Side-chain requirements of a minibinder for a Campylobacter jejuni Rha family transcriptional regulator

The target, a Rha family regulator or a domain of it, has the sequence: MNDLVYSLNGGLVTDQNKISTISKVDINSIQKLIRNYKQDLECFGKLGFELQKIAKTNKKIYFLNEQQATLLLTYMKNSESVRNAKKVLVFAFYKMKEKLKNLEQEQEKARFKTLSDENQRLNSLNHHQKIGYKSQLAQQKEH

The 83-residue minibinder starts as: SYLARLLGFFDYDDDDDEDDEGLSEEDRRRARNARRELERLREYFESEGRDKLAASIRRAAREKNPRRRAQLLLVYAMYAGDQ

In silico complex, binder last:
Amino acid sequence: MNDLVYSLNGGLVTDQNKISTISKVDINSIQKLIRNYKQDLECFGKLGFELQKIAKTNKKIYFLNEQQATLLLTYMKNSESVRNAKKVLVFAFYKMKEKLKNLEQEQEKARFKTLSDENQRLNSLNHHQKIGYKSQLAQQKEH
Amino acid sequence: SYLARLLGFFDYDDDDDEDDEGLSEEDRRRARNARRELERLREYFESEGRDKLAASIRRAAREKNPRRRAQLLLVYAMYAGDQ
């Protein structure tokens, strides 16, 4: 399944359609559970949705963050497919969080390298401008 | 670790809709511990002014299925650790 967990509005989410697919529980049953546990789900953040046209009607399709999705799965009937869906979903959130953490670390490394390279370039330029004069510390600049 | 706790969460799920019948004494002890820990989390969030979350944890502590109750503990405990 492509993109079981994805970024939306600065956070990682899944949605009802994805949960229905991996758990083999029909979407109407999942919507009923979400309505029944809405108070509990909303403790973990705003319960976002979009309208999708399904069979000539507009239906709310909810997005769920990790805590919301995990809570929902905990209240589902624990069939073999639901047990597998729990494992798959938890792994998907874990892998996406690791991916984002690694991406942030790579971006910070690139930013520091860019700043370090620019500082070294500026130091080299300053050194060349002072070659004709007594250079005080050109060989001591090591950043 | 976080991943180890989440995987343990799902290793206990084979019969989460069943009552206490058939549980080992160790599993019954874990179920009693989960109720106790959920109550501690409820008190903590209530003292932090998070009344809706505390009410949600109170509902979770009343869960009759002991395996589901233990899984609920993991959900709220991981949320608490993320705060």
């Amino acid at each position: 399944m492509n993109d079981l967990v994805y970024s939306l509005n600065g956070g990682l989410v899944t949605d009802q359609n994805k949960i229905s697919t991996i758990s083999k529980v029909d979407i109407n049953s999942i919507q009923k559970l979400i309505r029944n546990y809405k108070q509990d789900l909303e403790c973990f953040g705003k319960l976002g949705f979009e309208l999708q046209k399904i069979a000539k009607t507009n239906k709310k399709i909810y997005f769920l963050n990790e805590q919301q999705a995990t809570l929902l799965l905990t209240y589902m009937k624990n069939s073999e497919s639901v047990r597998n869906a729990k494992k798959v979903l938890v792994f998907a959130f874990y892998k996406m969080k690791e991916k984002l953490k690694n991406l942030e670390q790579e971006q910070e490394k690139a930013r520091f390298k860019t700043l370090s390279d620019e500082n070294q370039r500026l130091n080299s330029l300053n050194h060349h401008q002072k070659i004709g004069y007594k250079s005080q510390l050109a060989q001591q600049k090591e950043h | 670790s976080y991943l180890a706790r989440l995987l343990g969460f799902f290793d206990y799920d084979d019969d989460d809709d069943e009552d206490d019948e058939g549980l080992s004494e160790e599993d019954r002890r874990r179920a009693r511990n989960a109720r106790r820990e959920l109550e501690r989390l409820r008190e903590y969030f209530e003292s932090e002014g998070r009344d809706k979350l505390a009410a949600s944890i109170r509902r979770a502590a009343r869960e009759k299925n002991p395996r589901r109750r233990a899984q609920l503990l993991l959900v709220y405990a991981m949320y608490a650790g993320d705060q």

The site is largely helical. The binder's first helix and the following loop meet target R83, K86, V90, F91 and Y94, its third helix meets target D40 and C43, and its fourth covers target F44, Q67, T70, L71, T74 and Y75. All structures and binding outcomes here are computed rather than measured. Each mutant is built from and compared with the reference, the best design so far.

F9I with D17L and Q71N is predicted to be binding-neutral. Binder positions 9 and 17 make no lasting contact before or after. Q71 grazes target T74 and K86, the shorter asparagine only T74, while binder Y12 gains a backbone hydrogen bond to target R83. The edits are not kept.

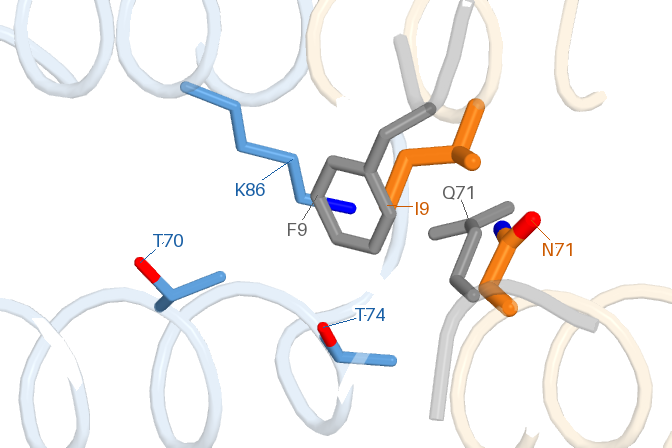
Q71N and F9I (old side chains gray, new orange), with target T70, T74 and K86 in blue. The close-ups each come from a single predicted structure, whose polar contacts are dashed; the text goes by what most predictions agree on, which may be fewer bonds.

Think of F10L with D17H and Y76R as a large downgrade to predicted binding. In the reference, loop residue F10 lies against target K86 and V90, and fourth-helix Y76 against target F44 and L71. The mutant cannot be placed reliably, but arginine's charge plausibly suits that hydrophobic pair poorly.

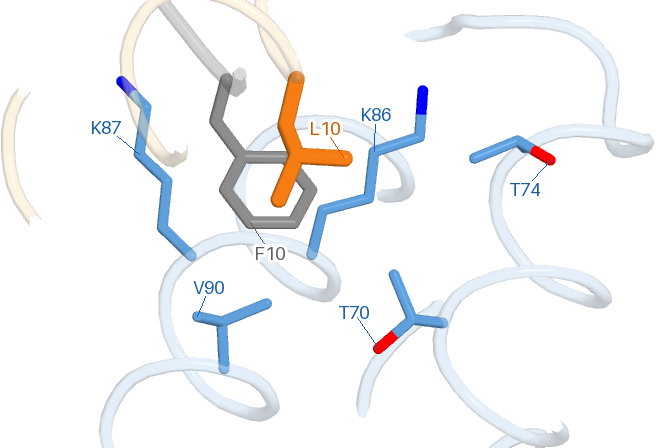
F10L with target T70, T74, K86, K87 and V90.

Once L6Y, D13Q and Y79Q are made, the binder is expected to grip far more loosely than the reference. L6 originally touches target V90, D13 target R83, and Y79 target F44 and Q67. The new contacts are uncertain, though losing the ring beside target F44 may contribute.

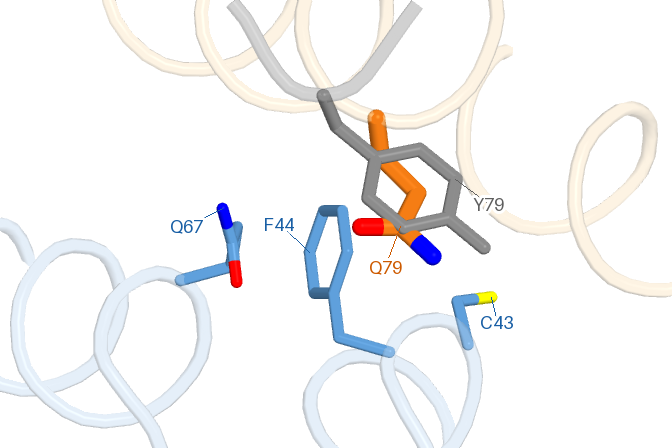
Y79Q with target C43, F44 and Q67.

Y2N with F10Y and D16N is a large predicted loss for binding, with no dependable bound arrangement. Y2 only brushes target E66 and D16 has no steady partner, so suspicion falls, without proof, on the hydroxyl added at position 10 near target V90.

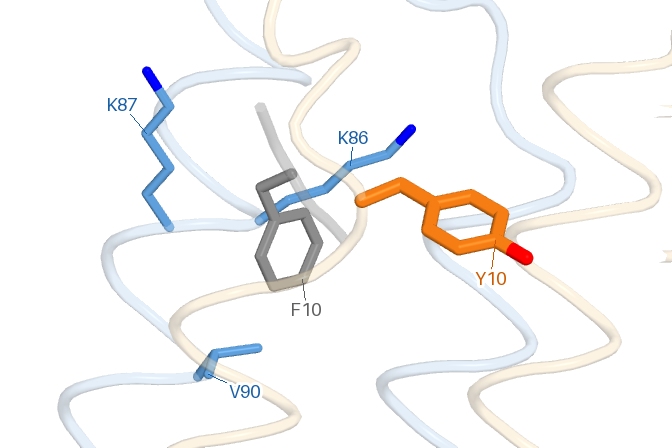
F10Y overlaid on the reference pose, with target K86, K87 and V90.

F10L with D17F and Y76L amounts to a severe downgrade in modelled binding. Leucine keeps positions 10 and 76 hydrophobic, yet the binder's placement becomes unclear. Aromatic rings may cover target V90, F44 and L71 in a way that smaller, branched side chains cannot.

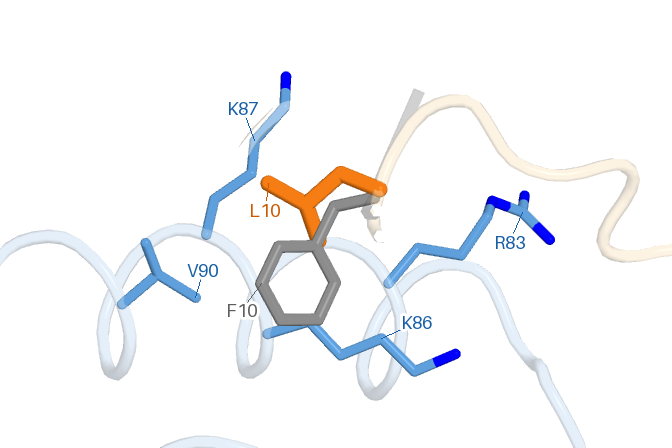
F10L with target R83, K86, K87 and V90.

With D16E, L53I and S56E, the predicted grip is much looser. In the reference's third helix, L53 rests on target C43 and S56 hydrogen-bonds to target D40. The mutant's geometry is unresolved, but glutamate at 56 could repel that aspartate.

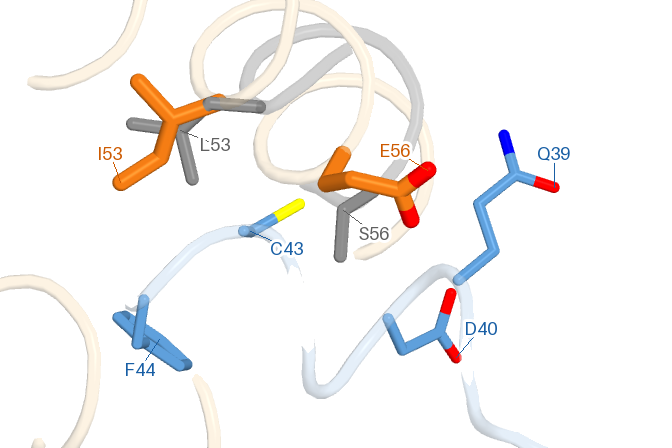
S56E and L53I with target Q39, D40, C43 and F44.

Y2S with F10Q and L72P is a heavy loss for computed binding, and no trustworthy complex emerges. The F10 ring is gone, as is the leucine that meets target T74 and Y75. Proline, lacking a backbone amide hydrogen, may also distort the fourth helix.

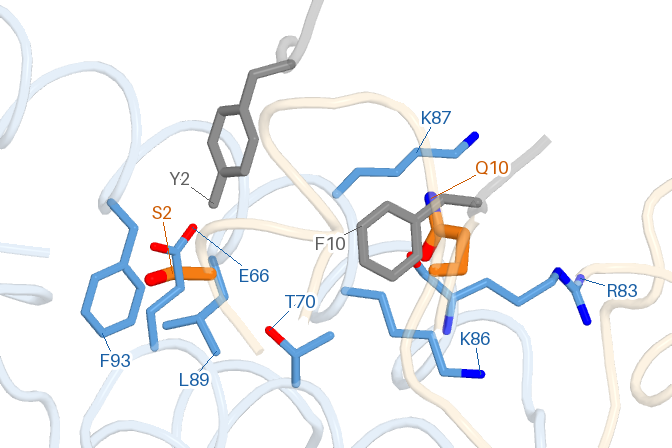
F10Q and Y2S on the reference pose, with target residues including E66, K86 and K87.

Think of D15N with R50A and Y76V as a major predicted downgrade. D15 has no stable contact and R50 only skims target C43. Although the new interface is undefined, valine seems too short to replace Y76 against target F44 and L71.

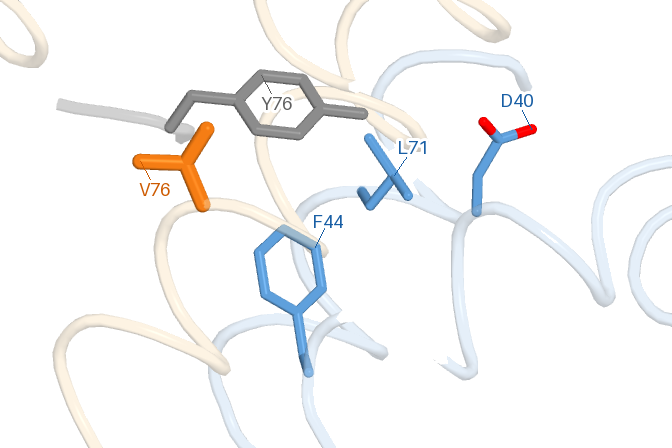
Y76V on the reference pose, with target D40, F44 and L71.

Once F10L, F45A and A70K are made, the binder is predicted to hold more loosely. L10 contacts target K86 and K87 but no longer V90. Binder F9 picks up target K86, while L3 loses target Y94. Positions 45 and 70 stay off the interface but might affect the fold, so F10L cannot take sole blame.

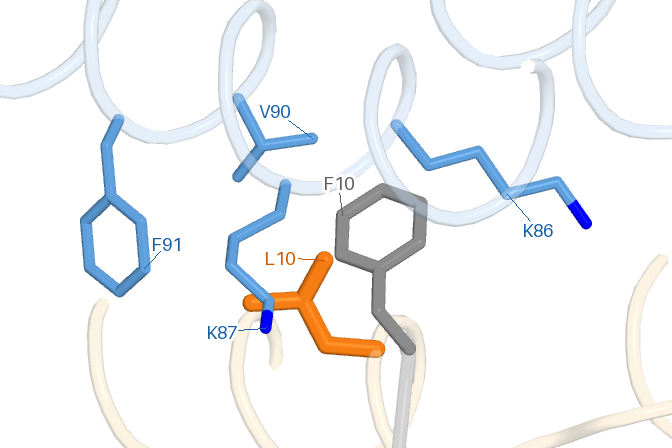
F10L with target K86, K87, V90 and F91.

Y2F with R59S and L72D is a steep loss for predicted binding, leaving the docking uncertain. Serine cannot reproduce the salt bridge from R59 to target D40, and aspartate would probably be costly to bury where L72 meets target T74 and Y75.

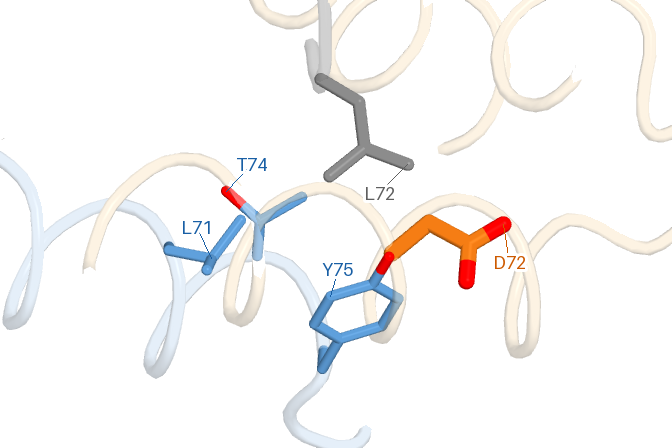
L72D on the reference pose, with target L71, T74 and Y75.

L7Y with F10Y and S56N reads as a large downgrade to modelled binding, with no reliable placement. L7 has no steady contact in the reference. The tyrosines may crowd the region near target K86 and V90, and asparagine may upset the hydrogen bond to target D40.

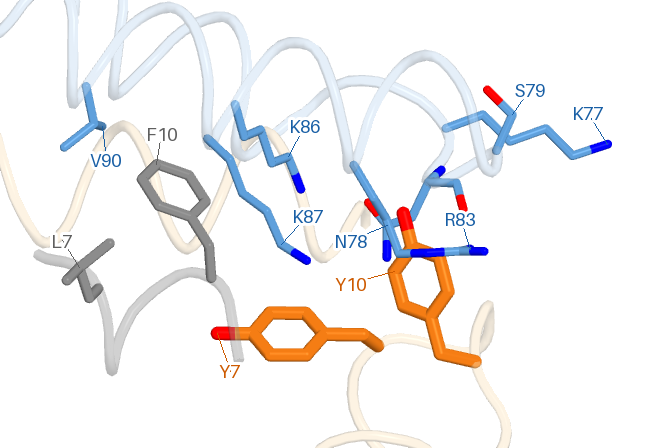
F10Y and L7Y on the reference pose, with target residues including K86, K87 and V90.

Once L6D, L72K and L73Y are made, the binder is expected to grip more tightly. Position 6 gives up target V90, and position 73 remains out of contact. K72 keeps target T74 and trades Y75 for L71, presumably using its long hydrocarbon stem. Binder R68 also releases target Y75, but R59 gains target Q39, V75 gains target Q67 and M78 gains target E66. This suggests that the third and fourth helices settle more favorably, though no single edit can be credited. The mutant becomes the reference.

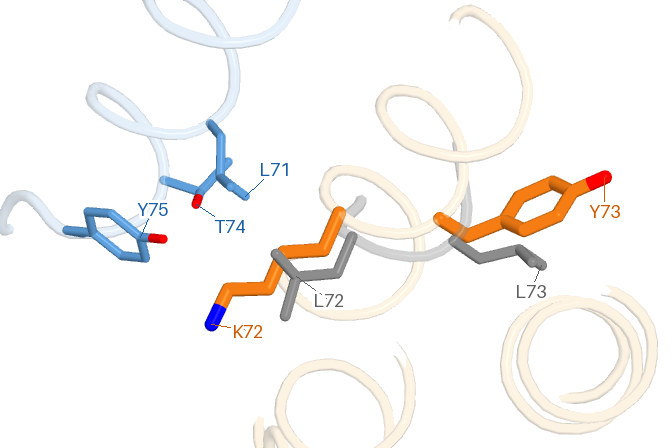
L72K and L73Y with target L71, T74 and Y75.

D15M with M78N and A80Y is a large computed loss for binding. In the reference, D15 grazes target K77, M78 leans on target E66 and A80 has no partner. The new contacts are unknown, but asparagine may lack methionine's reach.

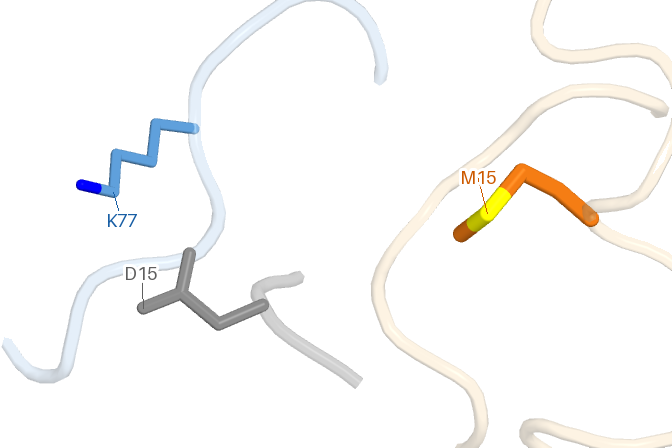
D15M on the reference pose, with target K77.

Think of F10T with R59E and K72S as a severe predicted downgrade, without a dependable complex. The smaller residues probably surrender F10's packing against target K86, K87 and V90 and K72's against target L71 and T74, while R59E would set like charges together at target D40.

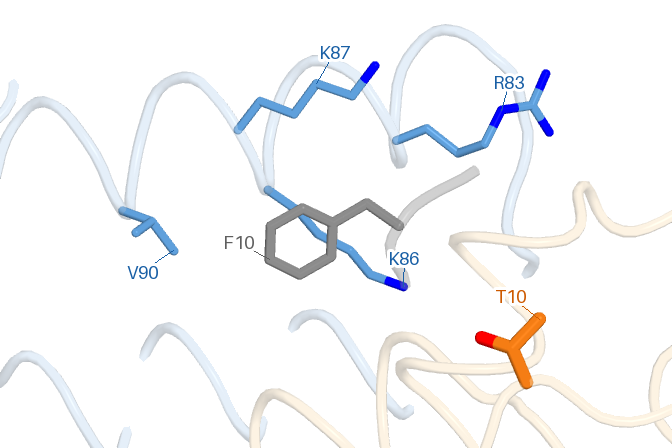
F10T on the reference pose, with target R83, K86, K87 and V90.

With D6M, Q71E and D82Q, the modelled grip tightens. Where Q71 hydrogen-bonds to target K86, E71 forms a salt bridge with it and packs against both it and target T74. M6 lightly touches target T70 and V90, which D6 does not, and Q82 preserves the hydrogen bond to target Q67. Elsewhere, binder L3 gains target V90 and D11 forms a salt bridge with target R83. Better charge pairing is a likely contributor, though it is not isolated. All three edits pass into the reference.

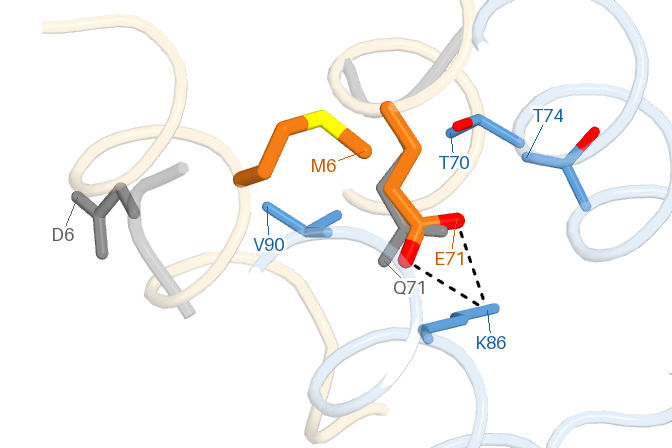
Q71E and D6M with target T70, T74, K86 and V90.

Y2T with F10E and V75Q is a major loss for predicted binding, and the binder's position becomes doubtful. V75 nestles among target F44, Q67, T70 and L71, where a longer, polar glutamine probably fits badly. F10E also removes the ring lying against target K86 and K87.

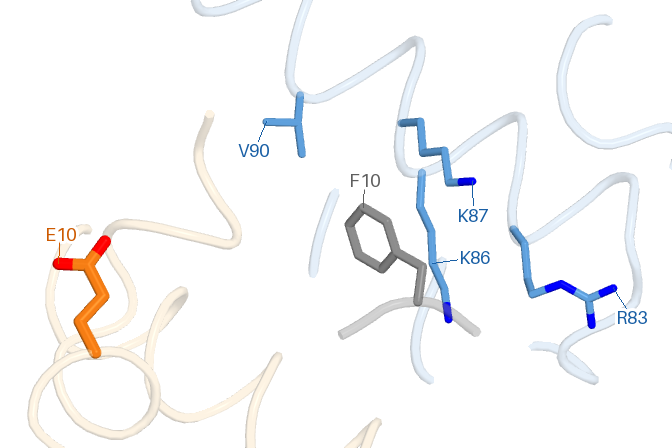
F10E on the reference pose, with target R83, K86, K87 and V90.

D13S with S47A and R50E counts as a large downgrade to computed binding. Locally little changes: S13 now brushes target R83, position 47 stays clear, and position 50 loses its faint touch on target C43. However, binder F10 and Y12 lose their backbone hydrogen bonds to target N78, and D11 switches its salt bridge from target R83 to K87. This loop shift apparently outweighs new contacts from R68 to the target M76 backbone and from K72 to target Y75. The contacts do not reveal its cause.

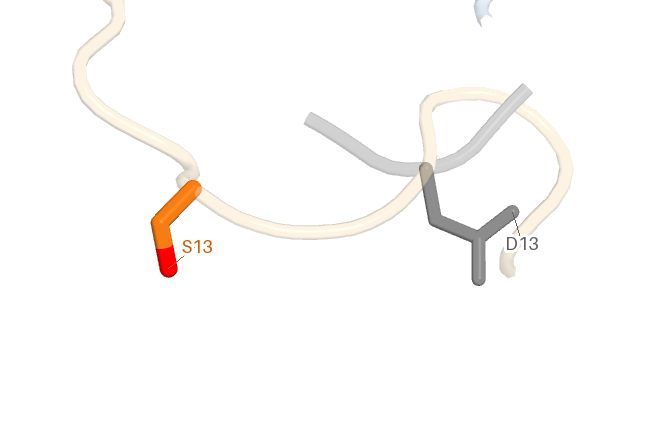
D13S with the reference laid onto the new pose, no target residue being near enough to draw.

Once S56R, K72R and M78R are made, the binder is predicted to grip far more loosely, with no clear docking. Bulky, positive arginines may overfill the places where S56 bonds to target D40, K72 meets target L71 and T74, and M78 meets target E66 and Q67, despite the nearby acids.

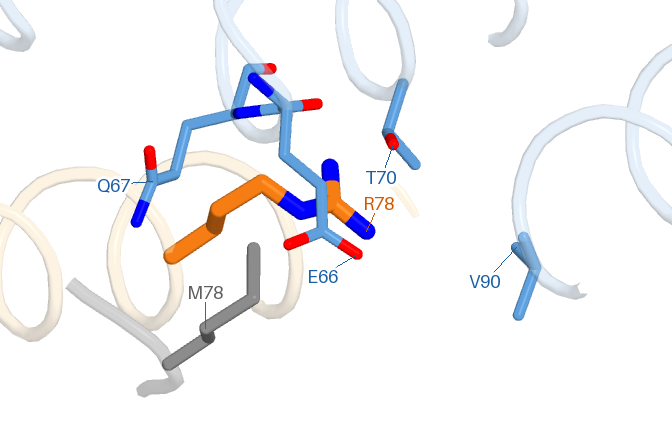
M78R on the reference pose, with target E66, Q67, T70 and V90.

L7K with R68H and V75E is a heavy predicted loss for binding, and its geometry is uncertain. Lysine could repel target K87, which L7 contacts, and histidine may miss R68's hydrogen bond to the target T74 backbone. V75E would bury a charge beside target F44 and L71.

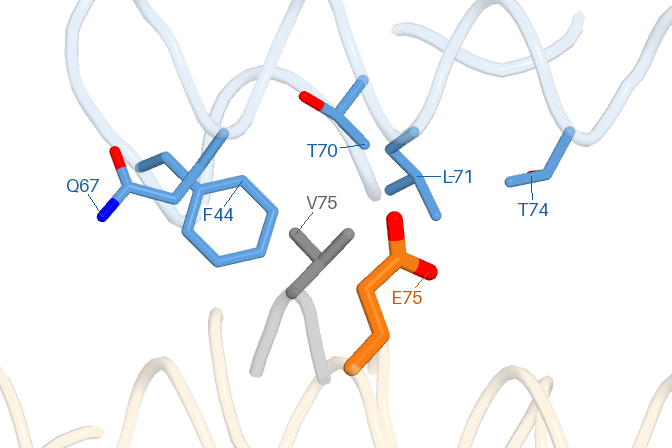
V75E on the reference pose, with target F44, Q67, T70, L71 and T74.

The best design carries L6M (by way of D6), Q71E, L72K, L73Y and D82Q, and is predicted to bind far better than the start. Its sequence is: SYLARMLGFFDYDDDDDEDDEGLSEEDRRRARNARRELERLREYFESEGRDKLAASIRRAAREKNPRRRAEKYLVYAMYAGQQ

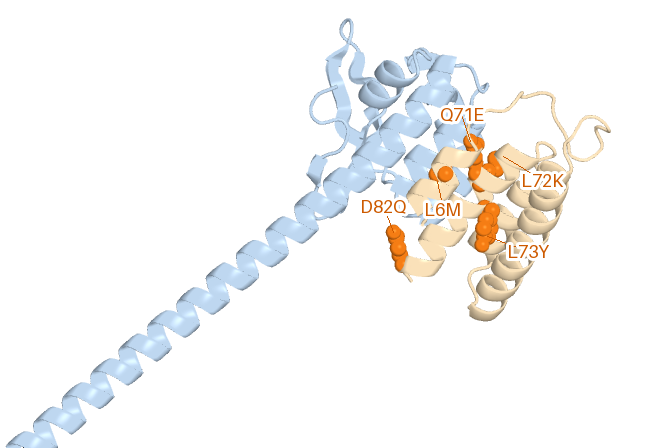
The final complex, target pale blue and binder pale orange, with side chains that differ from the start as orange spheres.

Because edits always come in groups, the preferences of individual positions remain inferences. The predictions favor a fourth helix with compact, nonpolar V75 and aromatic Y76 and Y79 over the target's F44 and L71 patch. Around these, they favor a long stem at 72, methionine at 78, a hydrogen-bonding residue at 82 for target Q67, arginine at 68 for the target T74 backbone, and glutamate at 71 for target K86.

On one flank, the favored binder offers L53 to target C43, and small, polar S56 and positive R59 to target D40. On the other, it lays hydrophobic L3, L7 and F10 along the target helix running through K86 to Y94, pairs acidic D11 with target R83, and keeps its loop backbone bonded to target N78. The predictions disfavor replacing F10 or Y76, making position 75 polar, enlarging position 56, placing acids opposite target D40, and putting proline or aspartate at 72.